Residue replacements in a nanobody designed against a dinitrogenase cofactor biosynthesis domain

The target is a dinitrogenase iron-molybdenum cofactor biosynthesis domain-containing protein from Campylobacterota, possibly represented here by a single domain. The site consists largely of loops, with adjoining strand and helix residues, and mixes acidic side chains with nonpolar patches.

Target sequence: MKLAFTTVDPAWESMMEARFGRTYYVLIFDEQSGQITIHDNREIVNQEHGAGPKMAKLMADLGVDVIITGNGPGENARAVLAQMNTVIYVGAGEMSVAEAYKAYQEGALEKF

Starting nanobody (VHH) sequence: EVQLVESGGGVVQPGGSLRLSCAASGFTISTSGMYWYRQAAGIERELIASINIRGRTNYADSVKGRFTISRDNSENTMYLQMNSLRAEDTGLYYCVKLSIRRIGPNTGTLTSHWGQGTLVTVSS

Predicted starting complex, target first:
């Protein structure tokens, strides 16, 4: 499984970002390999319009199976994500990435 | 080139205070998450405090309420105010900046820049 986390800083210990389309980094964790890659999303965050749909397209291009985030994607972002088989979990906006992953493994996060 | 220089360590009695400084060069401190780690003898390095790009702080439970991380963007410097120091706080304190080693457009792996550390000794 490839999991995407919406984060403020690019570390496993960093705090999650509450807003799907306004996140500075996307941390990608590949459960099979244990590898972590970072996507620098700061250009999207600074845009006045279209941040949500562009984030959703990024997630699609990265080929992630699971998205873990604070708030769910907005309507326009959801339209892009509807073309994917990606599961979205929400409610992690006050957690670190490490805490959110543990909550995901324990089934404690809500599906969007 | 990214450089981080810690200062302000020293010997202090239990209950005392110290303020550590981390002078940064080669990048603008406000554009990066910044971290304080410490290492006691025989123990792995421990993340004790962080301040993210948005200015939100986070602390290890062992230091919550006693330590305060902050930054002064005009001096490109991060600080760690340490109050109510205990013997357990003795160790080498490192300033750390995380960076991304690029492997593609806007994509990379995590890397880090570490200072040389400043020694804090809490003893009576």
């Amino acid at each position: 499984m490839k999991l995407a986390f919406t984060t403020v800083d690019p570390a496993w210990e960093s705090m999650m970002e509450a807003r799907f389309g306004r996140t500075y980094y996307v941390l990608i964790f590949d459960e099979q390999s244990g590898q972590i890659t970072i996507h620098d999303n700061r250009e999207i965050v600074n845009q006045e319009h279209g941040a949500g749909p562009k984030m959703a397209k990024l997630m699609a291009d990265l080929g992630v199976d699971v998205i873990i985030t604070g708030n769910g994607p907005g309507e326009n972002a959801r339209a892009v994500l509807a073309q994917m088989n990606t599961v979205i979990y929400v409610g992690a906006g006050e957690m670190s990435v490490a805490e959110a992953y543990k909550a995901y493994q324990e089934g404690a996060l809500e599906k969007f | 080139e990214v450089q981080l220089v810690e200062s302000g360590g020293g010997v202090v009695q239990p209950g005392g205070s110290l303020r550590l400084s981390c002078a940064a060069s080669g990048f603008t401190i406000s554009t990066s998450g910044m971290y304080w780690y410490r290492q006691a003898a025989g123990i792995e390095r421990e993340l004790i405090a962080s301040i993210n790009i948005r200015g939100r702080t986070n602390y290890a439970d062992s230091v919550k309420g006693r330590f305060t991380i902050s930054r002064d963007n005009s001096e490109n410097t991060m600080y760690l105010q340490m109050n109510s120091l205990r013997a357990e706080d003795t160790g080498l304190y490192y300033c750390v900046k995380l960076s991304i080693r690029r492997i593609g457009p806007n994509t990379g792996t995590l890397t880090s820049h570490w200072g040389q550390g400043t020694l804090v000794t809490v003893s009576s």

Residues are numbered sequentially along each chain, without an antibody numbering scheme. All structures and outcomes are model predictions, and experiments might show otherwise. Each variant is made from and compared with the template, meaning the best design so far. Replacements are always in the binder.

Variant 1. I53F+N58R alters CDR2, where Ile53 rests against target Tyr24 and Asn58 grazes target Met15. The variant ranks worse than the starting design, which remains the template. No reliable binding pose emerges, so contacts cannot explain the loss, and neither replacement can be singled out.

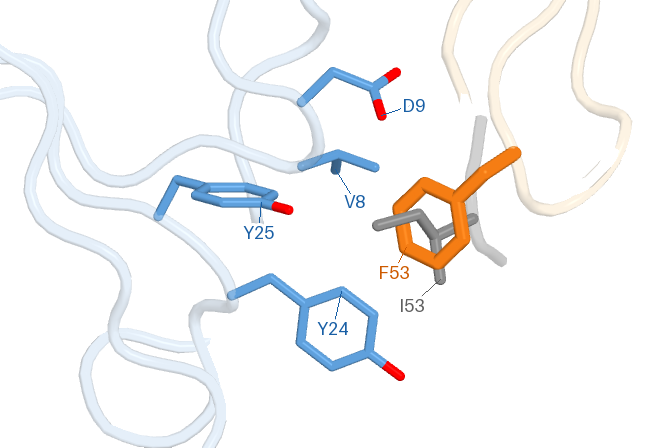
I53F is shown with the old side chain in gray, the new one in orange, and target Val8, Asp9, Tyr24 and Tyr25 in blue. These views use one predicted model apiece and draw its polar contacts as dashes; the text goes by what most predictions agree on, which may be fewer bonds.

Variant 2. N106S+T109R alters CDR3. Asn106 lies against target His39 and hydrogen-bonds through its backbone to His39 and the Asp40 backbone, while Thr109 brushes target Ile36. The pair is expected to hurt and is dropped. The model cannot place this variant with confidence, leaving the cause open.

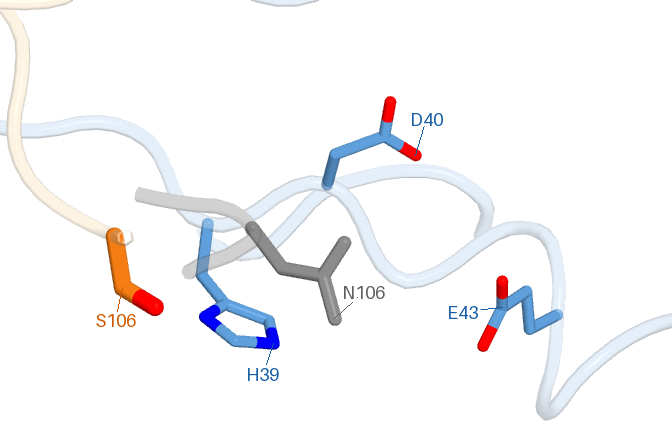
N106S is laid onto the template's pose beside target His39, Asp40 and Glu43.

Variant 3. R54Y+N58R lies in CDR2. Arg54 contacts target Val8 and Tyr24, forms a salt bridge with Glu17 and hydrogen-bonds to the Arg22 backbone; Asn58 only grazes target Met15. Predicted binding is stronger, and this variant becomes the template. Tyr54 stays against target Val8 and hydrogen-bonds to Glu17 and Arg19. Arg58 lies along target Met15, hydrogen-bonds to the Glu94 backbone and forms a salt bridge with Glu99. Elsewhere, binder Gly33 gains a backbone hydrogen bond to target Asp9, and binder Ile53 reaches target Val8. A hydroxyl that both donates and accepts plausibly suits the mixed charges near position 54, while the long arginine reaches an acidic patch, but their contributions are not separated.

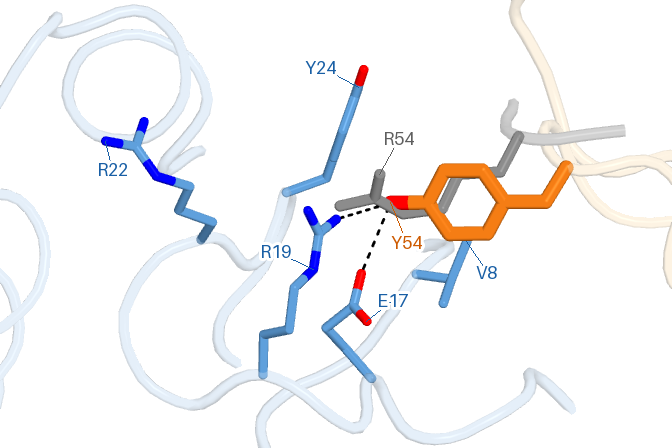
R54Y is shown with target Val8, Glu17, Arg19, Arg22 and Tyr24.

Variant 4. L110M replaces a CDR3 leucine that, in the current template, contacts target Pro10 and Ile38. The result is a predicted gain, and the replacement is carried forward. Met110 meets target Ala11, Trp12, Ile36 and Ile38, and binder Tyr35 now leans on target Glu13. The flexible, unbranched side chain may fit this nonpolar patch more readily than leucine.

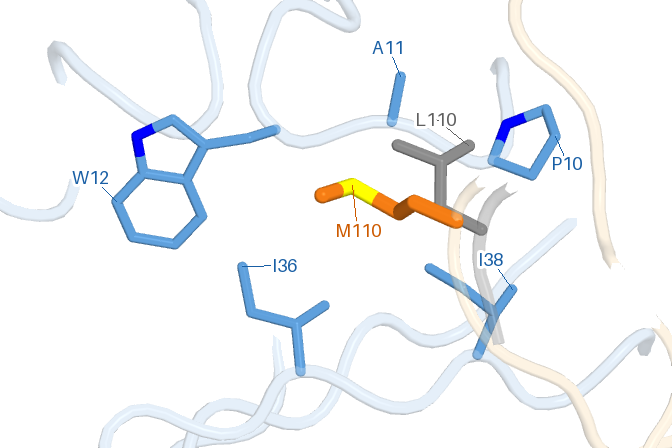
L110M is shown with target Pro10, Ala11, Trp12, Ile36 and Ile38.

Variant 5. I53F, now alone, replaces the CDR2 isoleucine lying against target Val8 and Tyr24. The variant is expected to be a weaker binder and is not kept. Phe53 touches the same residues, so the contacts offer no explanation, though the rigid ring may fit less well than isoleucine.

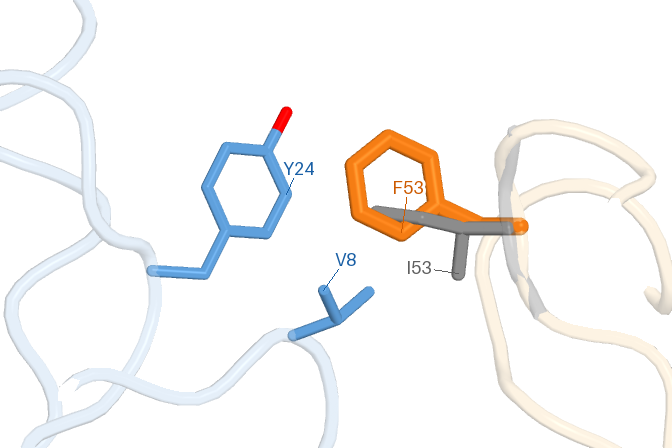
I53F is shown beside target Val8 and Tyr24.

Variant 6. Y35K+M110V spans CDR1 and CDR3. Tyr35 hydrogen-bonds to target Asp9 and rests on Glu13, while Met110 contacts target Ala11, Trp12, Ile36 and Ile38. The predicted loss is large, and the template stands. Lys35 keeps the Glu13 contact but not the Asp9 bond, Val110 reaches only target Pro10 and Ala11, and binder Asn52 parts from target Met15. The missing hydrogen bond, the shorter side chain at 110, or both may be responsible.

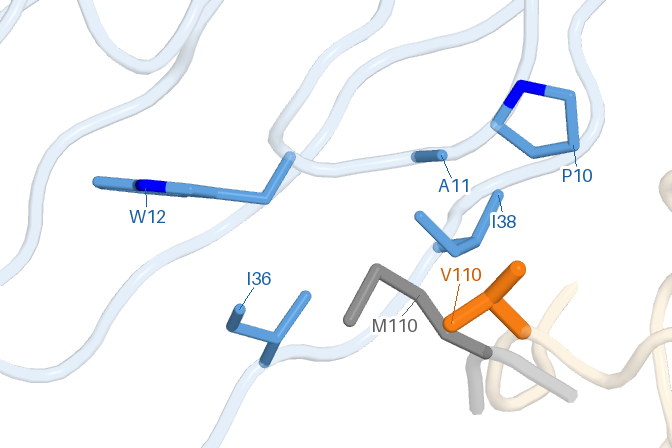
M110V is shown with target Pro10, Ala11, Trp12, Ile36 and Ile38.

Variant 7. Y54F+N106M changes the CDR2 tyrosine that contacts target Val8, Glu17 and Arg19, and the CDR3 asparagine beside target His39 and Asp40. It ranks far worse and is set aside. Met106 preserves the asparagine's contacts, whose hydrogen bonds use the binder backbone. Phe54 stays on Val8 but loses the bonds to Glu17 and Arg19, making the missing hydroxyl the likelier cause, although it is not tested alone.

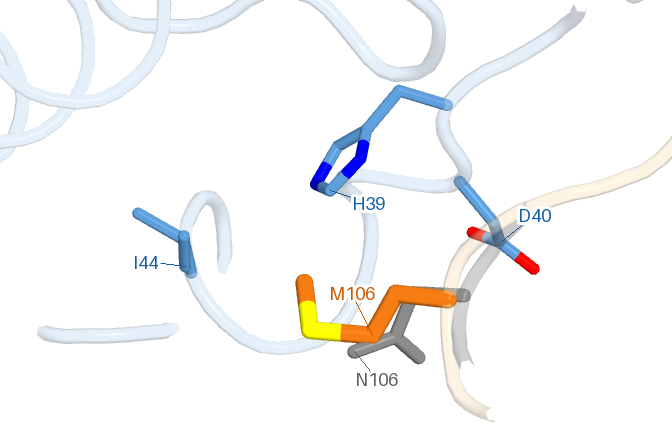
N106M is shown with target His39, Asp40 and Ile44.

Variant 8. N52K+Y54N alters CDR2, where Asn52 sits against target Val8 and Met15, and Tyr54 touches target Val8 and bonds to Glu17 and Arg19. Predicted binding is much weaker, so the template is retained. There is no dependable pose to inspect. Lysine may crowd position 52, or asparagine may be too short to reach the tyrosine's partners.

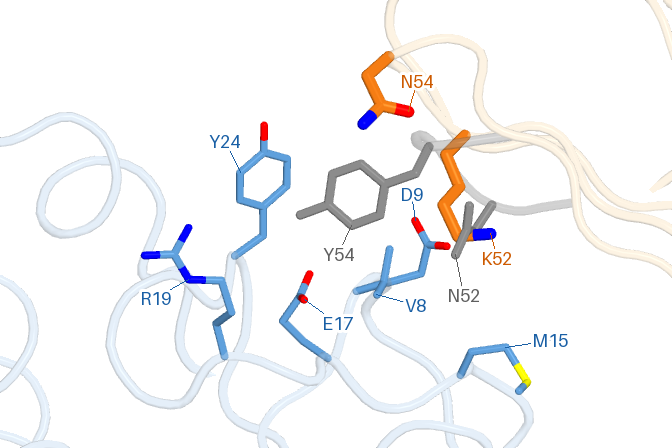
N52K+Y54N is shown with target Val8, Asp9, Met15, Glu17, Arg19 and Tyr24.

Variant 9. S50Y+T109F replaces CDR2 Ser50, which skims target Met15, and CDR3 Thr109, which skims target Ile36 and Ile38. The pair is expected to hurt greatly and is discarded. The binder shifts, with Tyr50 against target Asp9 and Ala11, and Phe109 against target Gln35 and Thr37. Binder Gly33 and Tyr35 lose their hydrogen bonds to Asp9, with Tyr35 bonding to target Glu13 instead, and binder Asn52 leaves target Val8 to bond with Asp9. The added bulk probably displaces a more favorable arrangement.

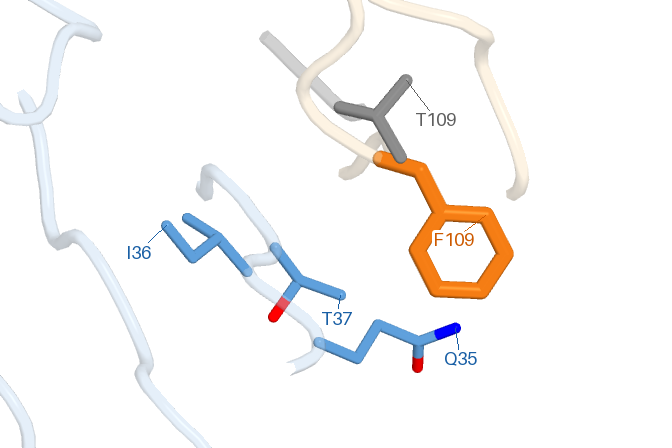
T109F is shown with target Gln35, Ile36 and Thr37.

Variant 10. R58K+S99R changes the CDR2 arginine that engages target Met15, Glu94 and Glu99, and a CDR3 serine in marginal contact with target Pro10. The variant ranks far worse and is not adopted. Its placement is uncertain. Lysine may fail to reproduce arginine's hydrogen bonding, or binder position 99 may lack room for a long side chain.

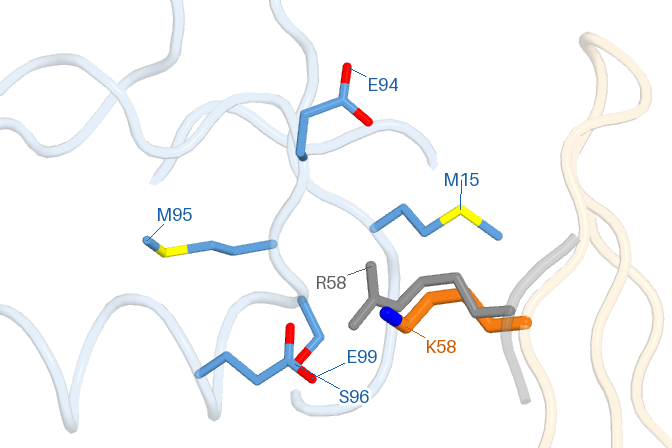
R58K is shown with target Met15, Glu94, Met95, Ser96 and Glu99.

Variant 11. R56T+T109M replaces CDR2 Arg56, which forms a salt bridge with target Glu94, and CDR3 Thr109, which lightly touches target Ile36 and Ile38. A large predicted loss leaves the template in place. No pose is trustworthy. Threonine cannot form the salt bridge, which is a plausible cause, but Met109 may also contribute.

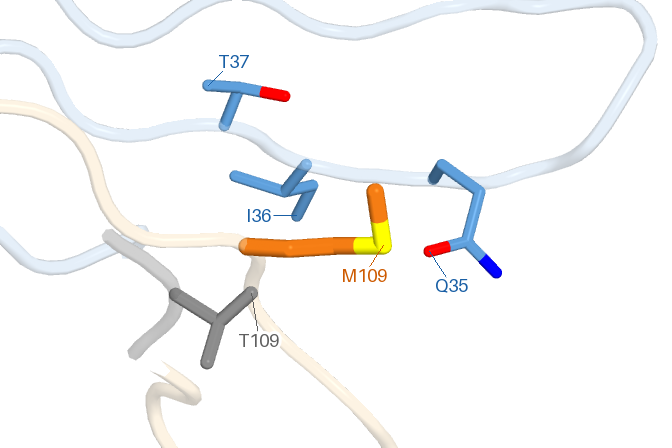
T109M is shown with target Gln35, Ile36 and Thr37.

Variant 12. S99G removes the CDR3 side chain at a position that grazes target Pro10. Predicted binding is essentially unchanged, and the template keeps serine. Gly99 makes the same faint contact, suggesting that the serine side chain adds little.

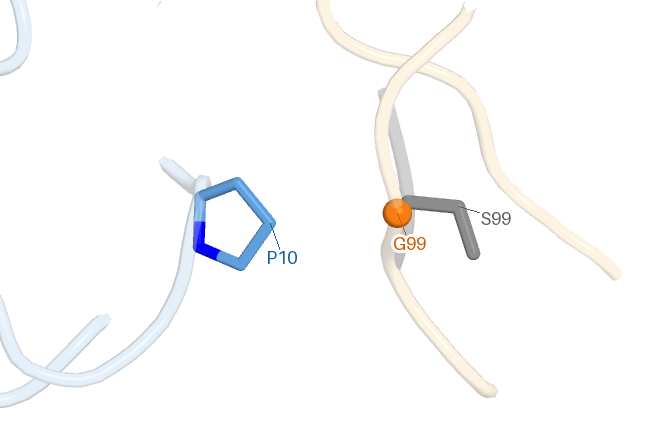
S99G is shown beside target Pro10.

Variant 13. G33R replaces the CDR1 glycine whose backbone hydrogen-bonds to target Asp9. The variant is expected to be a much weaker binder and is rejected. Although no reliable complex is predicted, the backbone's close approach in the template suggests that there is little room for arginine.

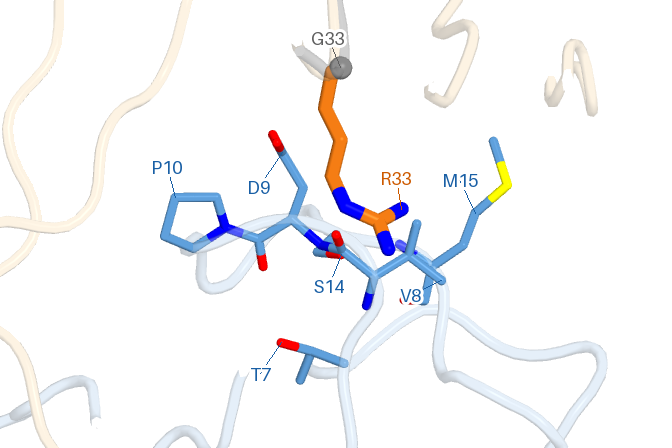
G33R is laid onto the template's pose near target Thr7, Val8, Asp9, Pro10, Ser14 and Met15.

Variant 14. Y35F removes the hydroxyl from the CDR1 tyrosine that bonds to target Asp9 and rests on Glu13. It ranks far worse, and tyrosine stays. Phe35 makes no stable contact with the target, and binder Met110 trades target Trp12 for Pro10. Because only the hydroxyl differs, its bond to Asp9 very likely anchors this part of the interface.

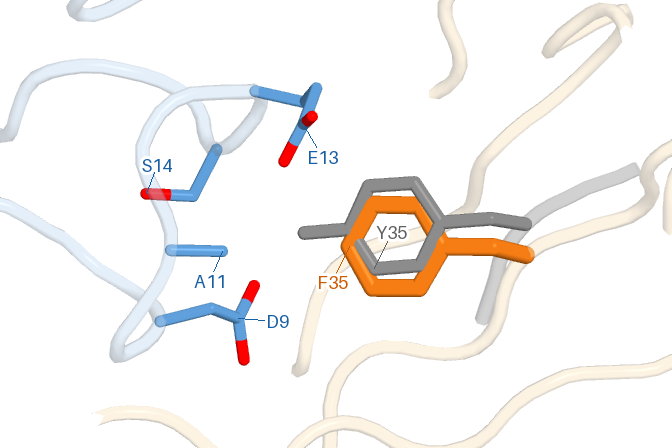
Y35F is shown with target Asp9, Ala11, Glu13 and Ser14.

Variant 15. L98Y replaces a CDR3 leucine lying against target Ala11 and Glu13. The predicted gain is large, and the variant becomes the template. Tyr98 keeps the Ala11 contact and hydrogen-bonds to Glu13, while binder Tyr35 adds packing against target Asp9. Binder Met110 loses contact with target Trp12, Ile36 and Ile38. Giving the acidic Glu13 a polar partner appears to outweigh that lost packing.

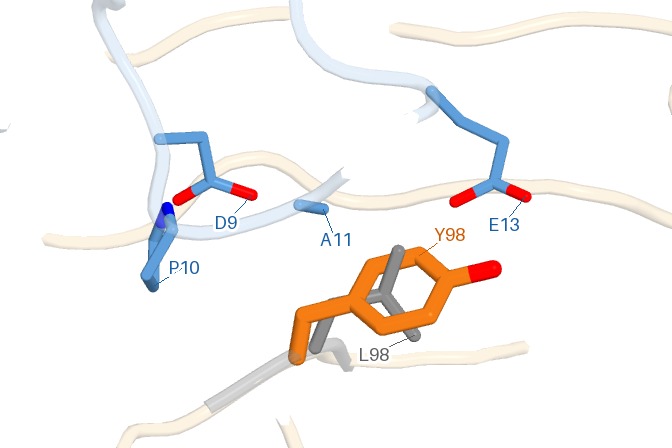
L98Y is shown with target Asp9, Pro10, Ala11 and Glu13.

Variant 16. I51G replaces a CDR2 isoleucine that just reaches target Met15. The variant ranks about the same, and the template keeps isoleucine. Gly51 remains in marginal contact with Met15, so this side chain probably contributes little to the interface.

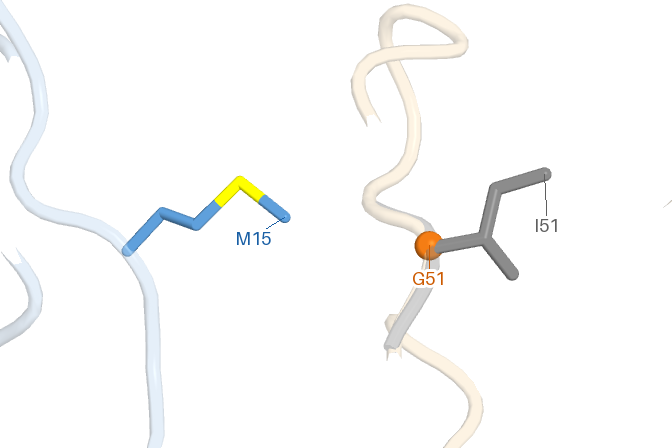
I51G is shown beside target Met15.

The best design overall is variant 15, which carries R54Y+N58R+L98Y+L110M. It ranks far better than the starting design, and its interface is predicted with confidence.

Final sequence: EVQLVESGGGVVQPGGSLRLSCAASGFTISTSGMYWYRQAAGIERELIASINIYGRTRYADSVKGRFTISRDNSENTMYLQMNSLRAEDTGLYYCVKYSIRRIGPNTGTMTSHWGQGTLVTVSS

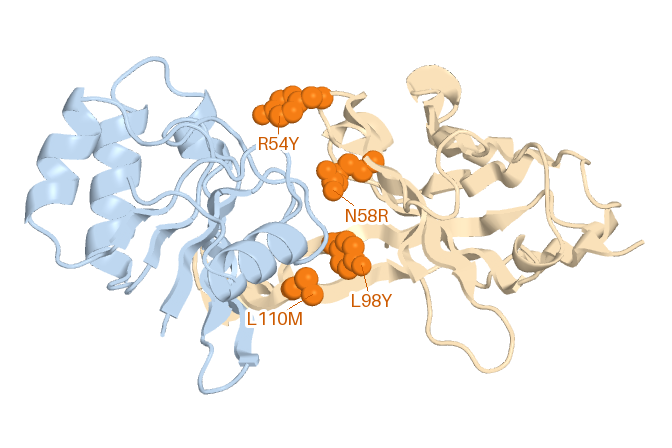
The final complex is shown with the target in pale blue, the binder in pale orange, and side chains that differ from the start as orange spheres.

Against this target, the predictions favor tyrosines that combine packing with hydrogen bonds to charged loop residues: binder Tyr35 with target Asp9, binder Tyr98 with target Glu13, and binder Tyr54 with target Glu17 and Arg19. Single replacements support positions 35 and 98, whereas the evidence for 54 comes from pairs. Paired replacements also point to arginines at binder positions 56 and 58, facing target Glu94 and Glu99.

For nonpolar contacts, the predictions prefer isoleucine to phenylalanine at binder position 53 and methionine to leucine at 110, although Met110 ultimately touches only target Ala11. The modelled CDR3 also holds target Ile38 to Asp40 through the backbones of Asn106 and Gly108, packing by Ile100 and a salt bridge from Arg102; the last three positions are untested. Binder positions 51 and 99 each tolerate glycine.

The predictions argue against removing the hydroxyl of binder Tyr35 or replacing Gly33 with a bulky residue such as arginine. With less certainty, they also disfavor losing the Tyr54 hydroxyl, giving up Arg56 or Arg58, and enlarging the side chains at binder positions 50, 52, 99 and 109.